What makes a better nanobody against MobA? A worked series of swaps

The target is molybdopterin-guanine dinucleotide biosynthesis protein A (MobA), from Pseudomonadota; the sequence may be one domain of it.

Target sequence: MFEEYRIKDCRVLDGYKVRLSFLDGASGIADLSHLVGKGVFALWNDYEKFKKVSINPETRTICWENGVIDLDPITLRNNLKS

Starting binder, a nanobody, numbered straight along the chain: QVQLVESGGGSVQAGGSLRLSCAASGVGNDFYIMGWFRQAPGKQREFVAAIKVTGGRTYYADSVKGRFTITRDNAKNTMYLQMDSLKPEDTAVYYCNALDSLNILSGYDYWGQGTQVTVSS

Modelled complex:
Amino acid sequence: MFEEYRIKDCRVLDGYKVRLSFLDGASGIADLSHLVGKGVFALWNDYEKFKKVSINPETRTICWENGVIDLDPITLRNNLKS
Amino acid sequence: QVQLVESGGGSVQAGGSLRLSCAASGVGNDFYIMGWFRQAPGKQREFVAAIKVTGGRTYYADSVKGRFTITRDNAKNTMYLQMDSLKPEDTAVYYCNALDSLNILSGYDYWGQGTQVTVSS
Repeated sequence: MFEEYRIKDCRVLDGYKVRLSFLDGASGIADLSHLVGKGVFALWNDYEKFKKVSINPETRTICWENGVIDLDPITLRNNLKS
Repeated sequence: QVQLVESGGGSVQAGGSLRLSCAASGVGNDFYIMGWFRQAPGKQREFVAAIKVTGGRTYYADSVKGRFTITRDNAKNTMYLQMDSLKPEDTAVYYCNALDSLNILSGYDYWGQGTQVTVSS
């Protein structure tokens, strides 16, 4: 049940996209470009900061800036694209 | 319906201090994260500091670390920015921001009107 929302790995792509794989074996692309510039996502105006994504070991979702940006893994999983 | 109102701006000499407040009101003001941004004339708006509503974790731009402190009062739904050791480079309009969700489909961000901070040498 919860493995389908726990992220195994993340790879940054061009255009504010990330490829995600989950512990249940599913994978896909999350397009985050529509968030750029909104509130704390203005940190991503520097693309090098966007590239420094990591997986939060407690939440098993992707995060930036030591957890300032920590995306909802259920929403990520339910909106993956091939 | 959500309103963010900044206050506490003003003029101060270099080395001085100011404390900014951002009061949130209106229905739907449960936020995920609140923050401060600033914009100097002719420059892009830049990130200053943020605080997560749950847990209170804070983050600062490198240019303000050690000089600025962000805090939040849960009961008043009010965020503060304590600005110490101010420099002329800190001169800007300071904006309060709040993000109601990190849901990649539907989050709204809200901005205050801004408050001017002027630091003279």

Every structure and every outcome below is computed; no experiment stands behind any of them.

Q: I104 sits in the binder's CDR3 loop. The starting design has no reliably predicted placement on the target, so what I104 touches is unknown. What happens with the swap I104D?

A: The variant is a far better predicted binder, and I104D is carried forward. In the new pose, D104 only grazes the target's T75 and N79, so its contacts don't explain so large a gain. One possible reason is that a charged side chain sits more comfortably than a greasy one at a spot with so little target around it.

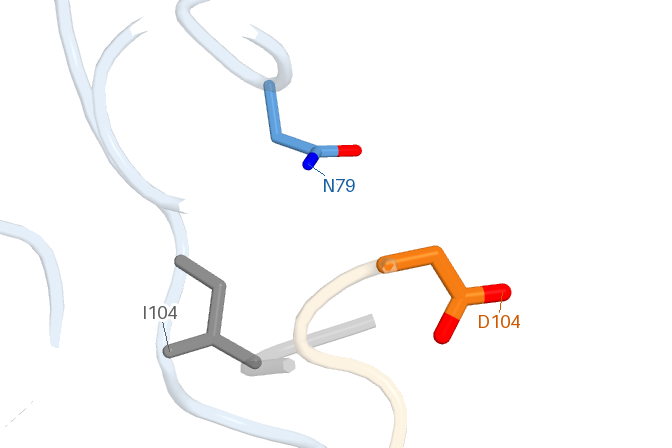
Close-up of I104D, with the old binder laid onto the new pose: old side chain gray, new one orange, target residue N79 blue. In every panel, a dashed line is a polar contact in that particular model; the text follows the consensus of the predictions, so the two can differ.

Q: Now two swaps together, Y59H/L102I. In CDR2, the side chain of Y59 hydrogen-bonds to the backbone of the target's G67 and rests against G67 and V68. In CDR3, L102 lies against the target's F41. How does the pair fare?

A: It scores level with the best design so far, which stays unchanged. H59 bonds to the backbone of E65 instead and still touches V68, while I102 moves from F41 to L35. Each new residue finds a partner close to the old one, which probably explains the even result.

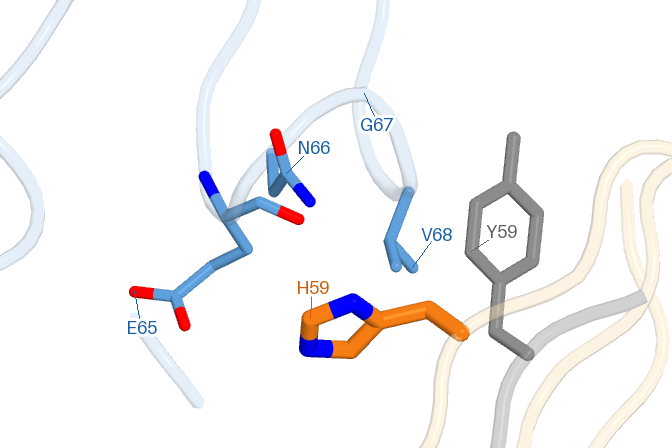
Close-up of Y59H beside target residues E65, N66, G67 and V68.

Q: D109, near the end of CDR3, lies along the target's K38, and its side chain hydrogen-bonds to the backbone of G39. What does D109N do?

A: It comes out far behind in the prediction and is dropped. The model no longer places the binder with any confidence, so there are no new contacts to read. Asparagine is close to aspartate in size but carries no charge, so the likely loss is the attraction between a negative side chain and the positive K38.

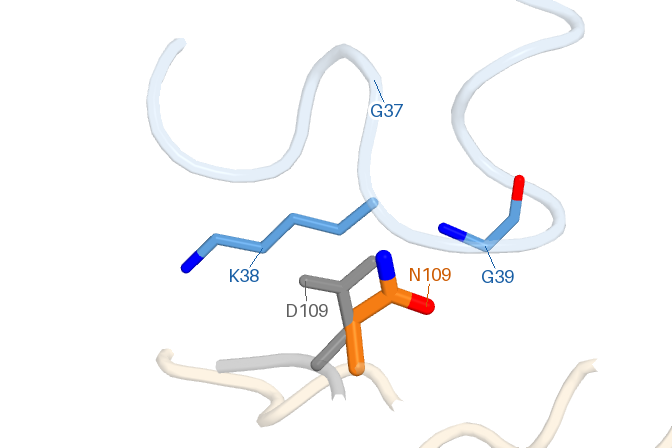
Close-up of D109N beside target residues G37, K38 and G39.

Q: L105, also in CDR3, packs against the target's L32, T75, L76 and N79. What if its side chain is removed, as L105G?

A: The variant scores far below the best design so far, which is kept. Again there is no dependable pose. Glycine has no side chain to cover those four residues, and this version of the binder seems to rely on that cover.

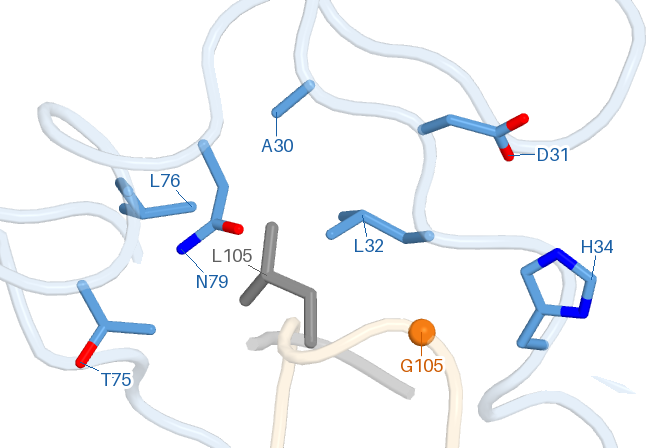
Close-up of L105G, with the variant laid onto the earlier design's pose, near target residues A30, D31, L32, H34, T75, L76 and N79.

Q: L105G/D109N joins two swaps already seen singly. L105 covers L32, T75, L76 and N79; D109 holds K38 and the backbone of G39. Where does the double variant land?

A: It is a far poorer predicted binder, and neither swap is kept. The placement is lost once more. This fits the two single results: the pair gives up both greasy cover and a negative charge, and nothing suggests that one loss makes up for the other.

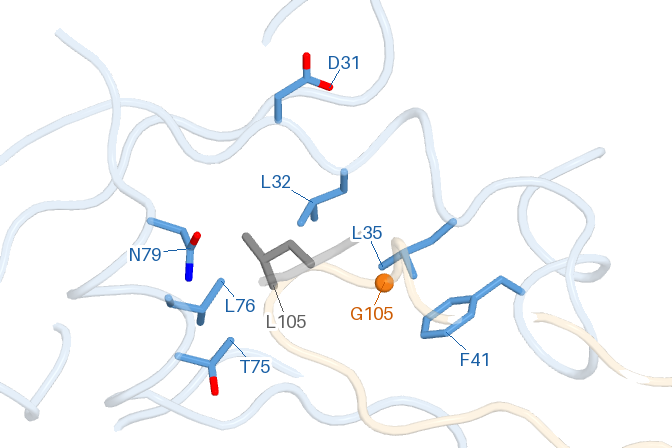
Close-up of L105G in the double variant, laid onto the earlier design's pose, near target residues D31, L32, L35, F41, T75, L76 and N79.

Q: L99, at the start of CDR3, packs against the target's F41. What does the slightly smaller L99V do?

A: Prediction sees no real difference, so L99 stays. V99 makes only light contact with K38, G39 and F41, while the binder's F47 now packs against V40. That added contact may offset the looser fit of the smaller side chain.

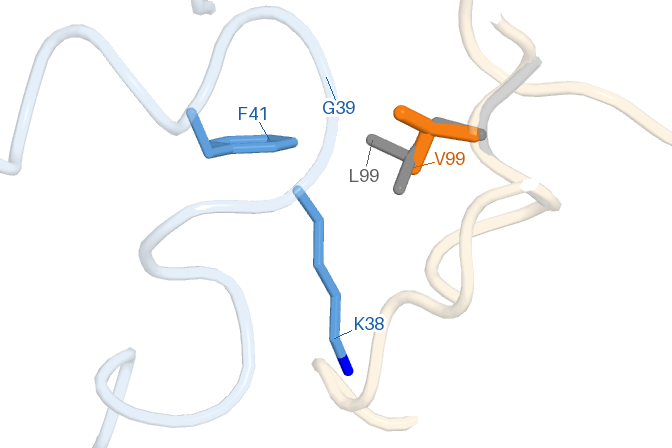
Close-up of L99V beside target residues K38, G39 and F41.

Q: I33Y/L105Y puts an aromatic ring at two places. I33, in CDR1, packs against the target's V40; L105 packs against L32, T75, L76 and N79. Does the prediction move?

A: Hardly at all, and the best design so far is unchanged. Y33 keeps V40 and adds side-chain bonds to the backbone of V68 and D70. Y105 still covers L32, T75 and N79, and reaches H34. Elsewhere, K52 and Y59 lose their bonds to G67, so gains and losses plausibly cancel.

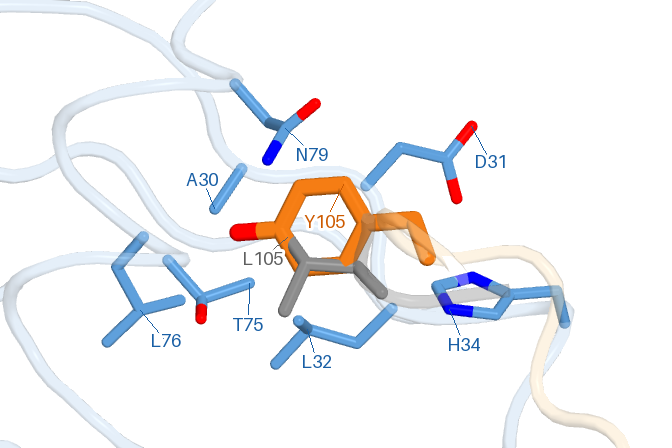
Close-up of L105Y near target residues A30, D31, L32, H34, T75, L76 and N79.

Q: R57N/G107P changes CDR2 and CDR3 together. The side chain of R57 hydrogen-bonds to the backbone of the target's N66, and the backbone of G107 bonds to K38. What follows?

A: This variant is a better predicted binder, and both swaps are carried forward. N57 keeps the bond to N66 and also packs against G67 and V68; P107 keeps the backbone bond to K38 and adds contact with L35. Greater coverage of the target is a likely reason, but the swaps came together, so neither can claim the credit.

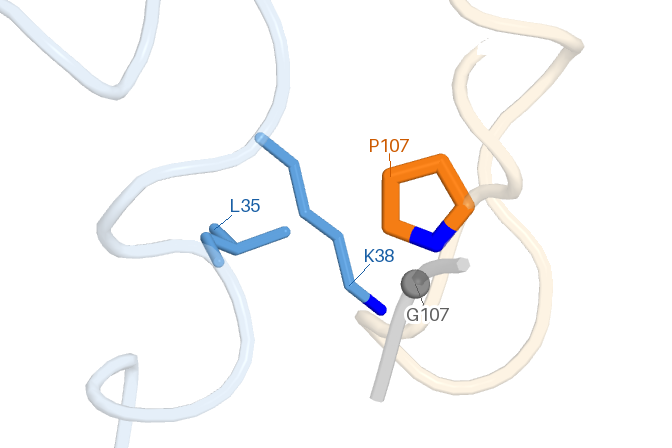
Close-up of G107P beside target residues L35 and K38.

Q: On this new best design, L99 touches K38, G39 and F41, and D109 still holds K38 and the backbone of G39. What does L99S/D109G do?

A: Binding is predicted to be far worse, and the pair is dropped. No trustworthy pose remains. Serine is small and polar where leucine was greasy, and glycine removes the negative charge near K38; either could be to blame, and this variant cannot separate them.

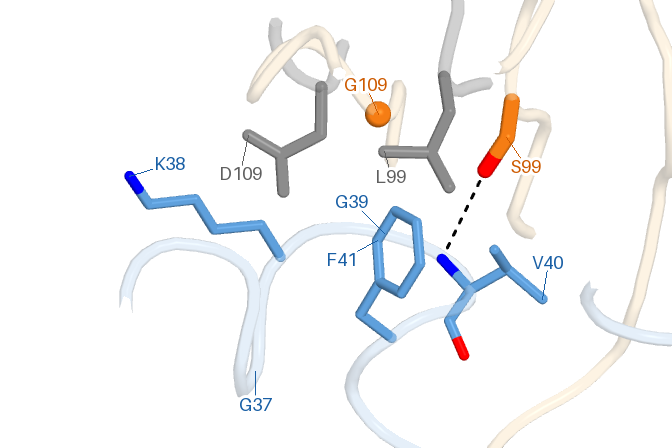
Close-up of L99S/D109G beside target residues G37, K38, G39, V40 and F41.

Q: N57 bonds through its side chain to the backbone of N66 and packs against G67 and V68. What happens with N57T?

A: The variant comes out behind in the prediction, and N57 stays. T57 keeps no lasting contact with the target. The binder's Y59 regains G67 but gives up L43 and its bond to E65. Threonine is polar too, so polarity alone seems insufficient; asparagine's amide group probably suits this spot better.

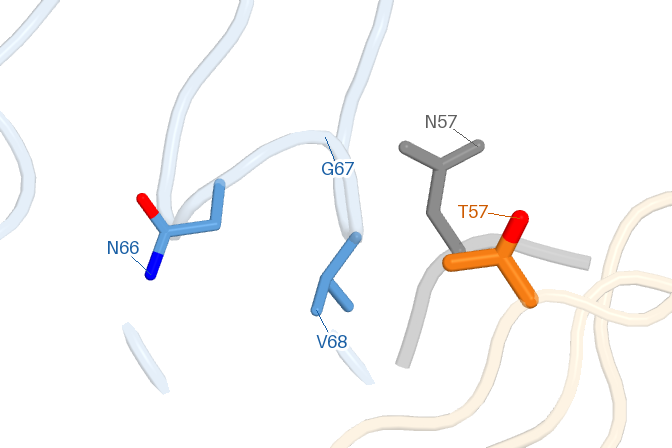
Close-up of N57T beside target residues N66, G67 and V68.

Q: K52, in CDR2, forms a salt bridge with the target's D70. What does K52R do, given that both side chains are positive?

A: It scores above the best design so far and is carried forward. R52 packs against both D70 and V68. The positive charge stays near D70, and arginine's larger side chain probably helps by covering V68 as well.

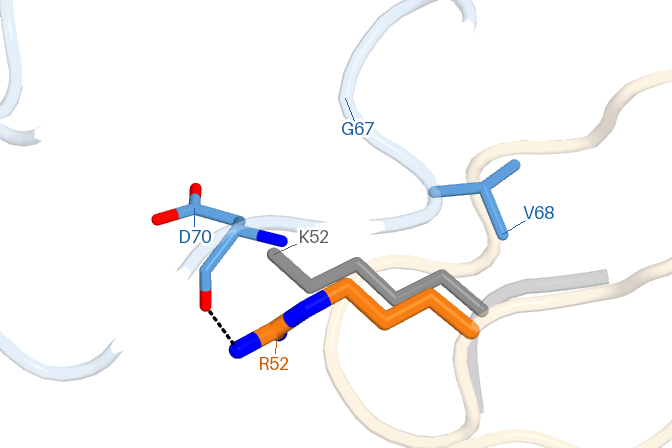
Close-up of K52R beside target residues G67, V68 and D70.

Q: L99V/D109N revisits two positions on the updated design. L99 packs against K38, G39 and F41; D109 touches K38 and bonds to the backbone of G39. How does the pair do?

A: It is a far poorer predicted binder, so both originals remain. N109 keeps the same contacts as D109, while V99 only skims V40 and F41. A smaller greasy side chain and a missing negative charge may both count, but their shares cannot be told apart here.

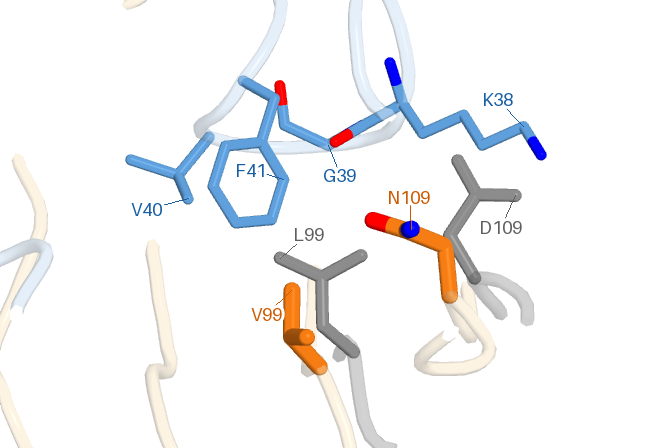
Close-up of L99V/D109N beside target residues K38, G39, V40 and F41.

Q: What if L99, with its contacts to K38, G39 and F41, becomes charged, as L99D?

A: Binding is predicted to be severely impaired, and the swap is rejected. The pose is no longer dependable. Being near K38 evidently does not rescue a negative charge here; the likely problem is putting a charged group where a greasy one met F41.

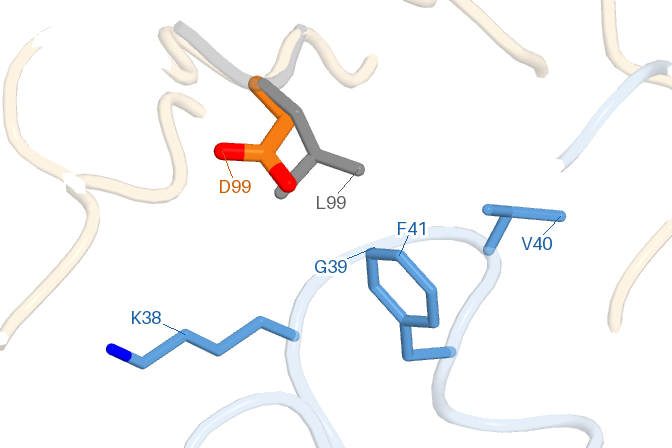
Close-up of L99D, with the variant laid onto the earlier design's pose, near target residues K38, G39, V40 and F41.

Q: Y108D/D109N moves the acid one place along CDR3. Y108 has no lasting contact with the target; D109 has K38 and the backbone of G39. Does the shift matter?

A: The prediction barely changes, and the best design so far stands. N109 keeps both of D109's contacts, and D108 touches nothing steadily. Perhaps a negative charge next door makes up for the one lost at 109.

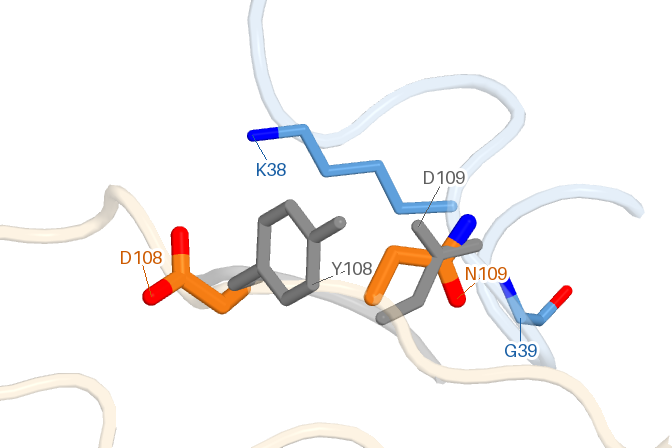
Close-up of Y108D/D109N beside target residues K38 and G39.

Q: L99V/N103R pairs two CDR3 swaps. L99 packs against K38, G39 and F41; N103 lightly touches T75 and N79. What is the result?

A: The variant is a poorer predicted binder and is set aside. V99 has only light contacts with K38, G39, V40 and F41, and R103 just brushes T75. New contacts from the binder's Y32 to F41 and from L102's backbone to T75 don't make up the difference. Valine's smaller size is a possible cause, but the pair leaves that open.

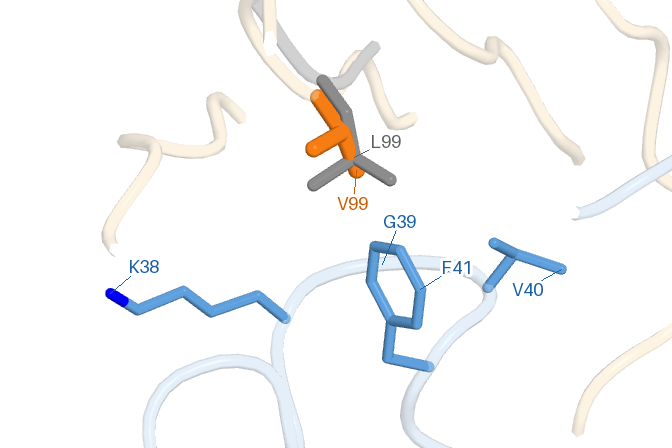
Close-up of L99V in the double variant, beside target residues K38, G39, V40 and F41.

Q: N103R/S106E adds one positive and one negative charge to CDR3. N103 grazes T75 and N79; S106 grazes H34 and K38. What changes?

A: Nothing that the prediction can distinguish, so neither swap is kept. Both new side chains lack steady contact with the target. The originals held on only weakly, so there was probably little to lose.

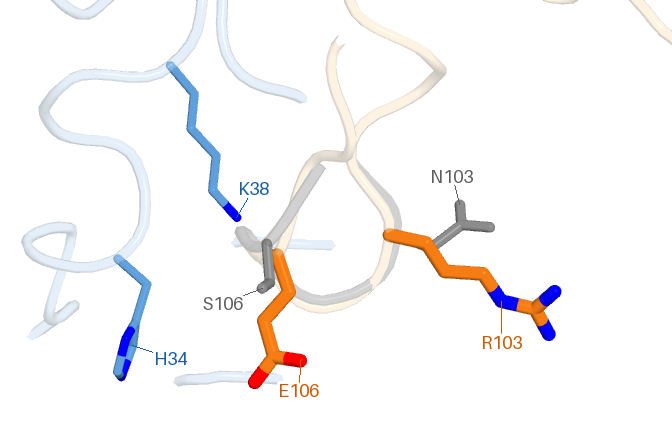
Close-up of N103R/S106E beside target residues H34 and K38.

Q: L105G returns, now on the updated design, where L105 packs against L32 and T75. What does removing the side chain do here?

A: It scores about even, and L105 stays. G105 merely grazes H34. The same swap was very costly on the earlier design, so the binder now seems less dependent on this side chain, perhaps because other contacts have grown; the contacts at 105 don't settle it.

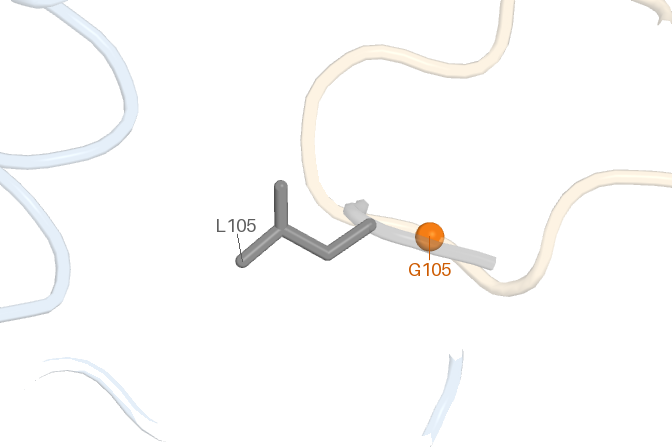
Close-up of L105G, with the old binder laid onto the new pose; no target residue is close enough to be drawn.

Q: L99V, alone this time on the updated design: L99 packs against K38, G39 and F41. How does valine compare?

A: It falls behind in the prediction, and L99 is kept. V99 touches the same three residues only lightly. Y32 gains F41, but I33 loses I69, R52 loses V68 and N57 loses its bond to N66. The smaller side chain probably fills the site less well, a cost that did not show on the earlier design.

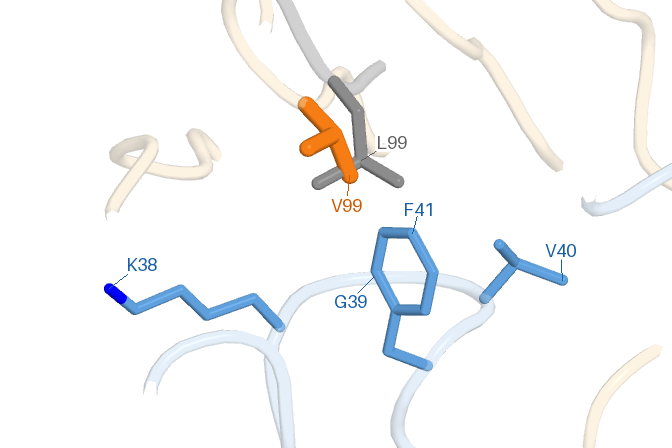
Close-up of L99V beside target residues K38, G39, V40 and F41.

The best design overall therefore carries I104D, R57N, G107P and K52R. It is a far better predicted binder than the start, though confidence in its modelled interface is only moderate.

Final binder: QVQLVESGGGSVQAGGSLRLSCAASGVGNDFYIMGWFRQAPGKQREFVAAIRVTGGNTYYADSVKGRFTITRDNAKNTMYLQMDSLKPEDTAVYYCNALDSLNDLSPYDYWGQGTQVTVSS

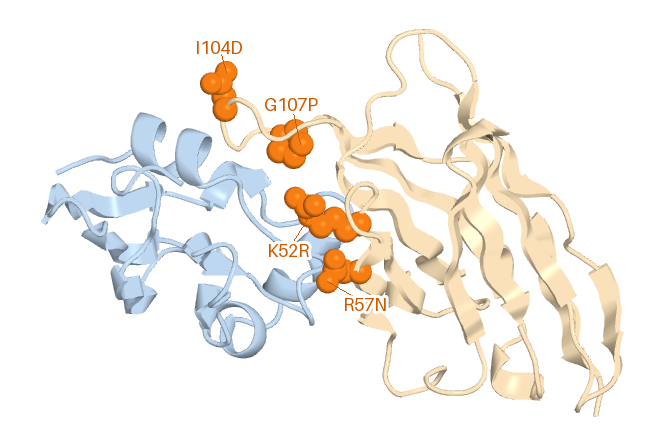
The whole final complex, target pale blue and binder pale orange, with the side chains that differ from the start shown as orange spheres.

What does this target want from a binder? The predictions favor a greasy core with well-placed polar and charged groups around it. In the binder, I33, F47 and A50 meet the target's V40, and L99 and L102 meet F41. Position 99 wants a full-sized greasy side chain: valine ranges from neutral to worse, aspartate is far worse, and serine fails badly in a pair with D109G.

Near the target's K38, the predictions favor a negative charge at 109. Asparagine there does badly alone on an early design and alongside L99V on a later one, but holds level when Y108D puts an acid next door. Near D70, they favor a positive side chain at 52, with arginine ahead of lysine. At 57, asparagine beats threonine; its advantage over arginine was seen only together with G107P, so that credit stays shared.

Position 105 depends on context: leucine matters greatly early on and little later, and tyrosine, tried alongside I33Y, is neutral. At 104, aspartate is strongly preferred to isoleucine, for reasons the contacts don't show. The main things to avoid are a polar or charged residue at 99 and the loss of negative charge around 109.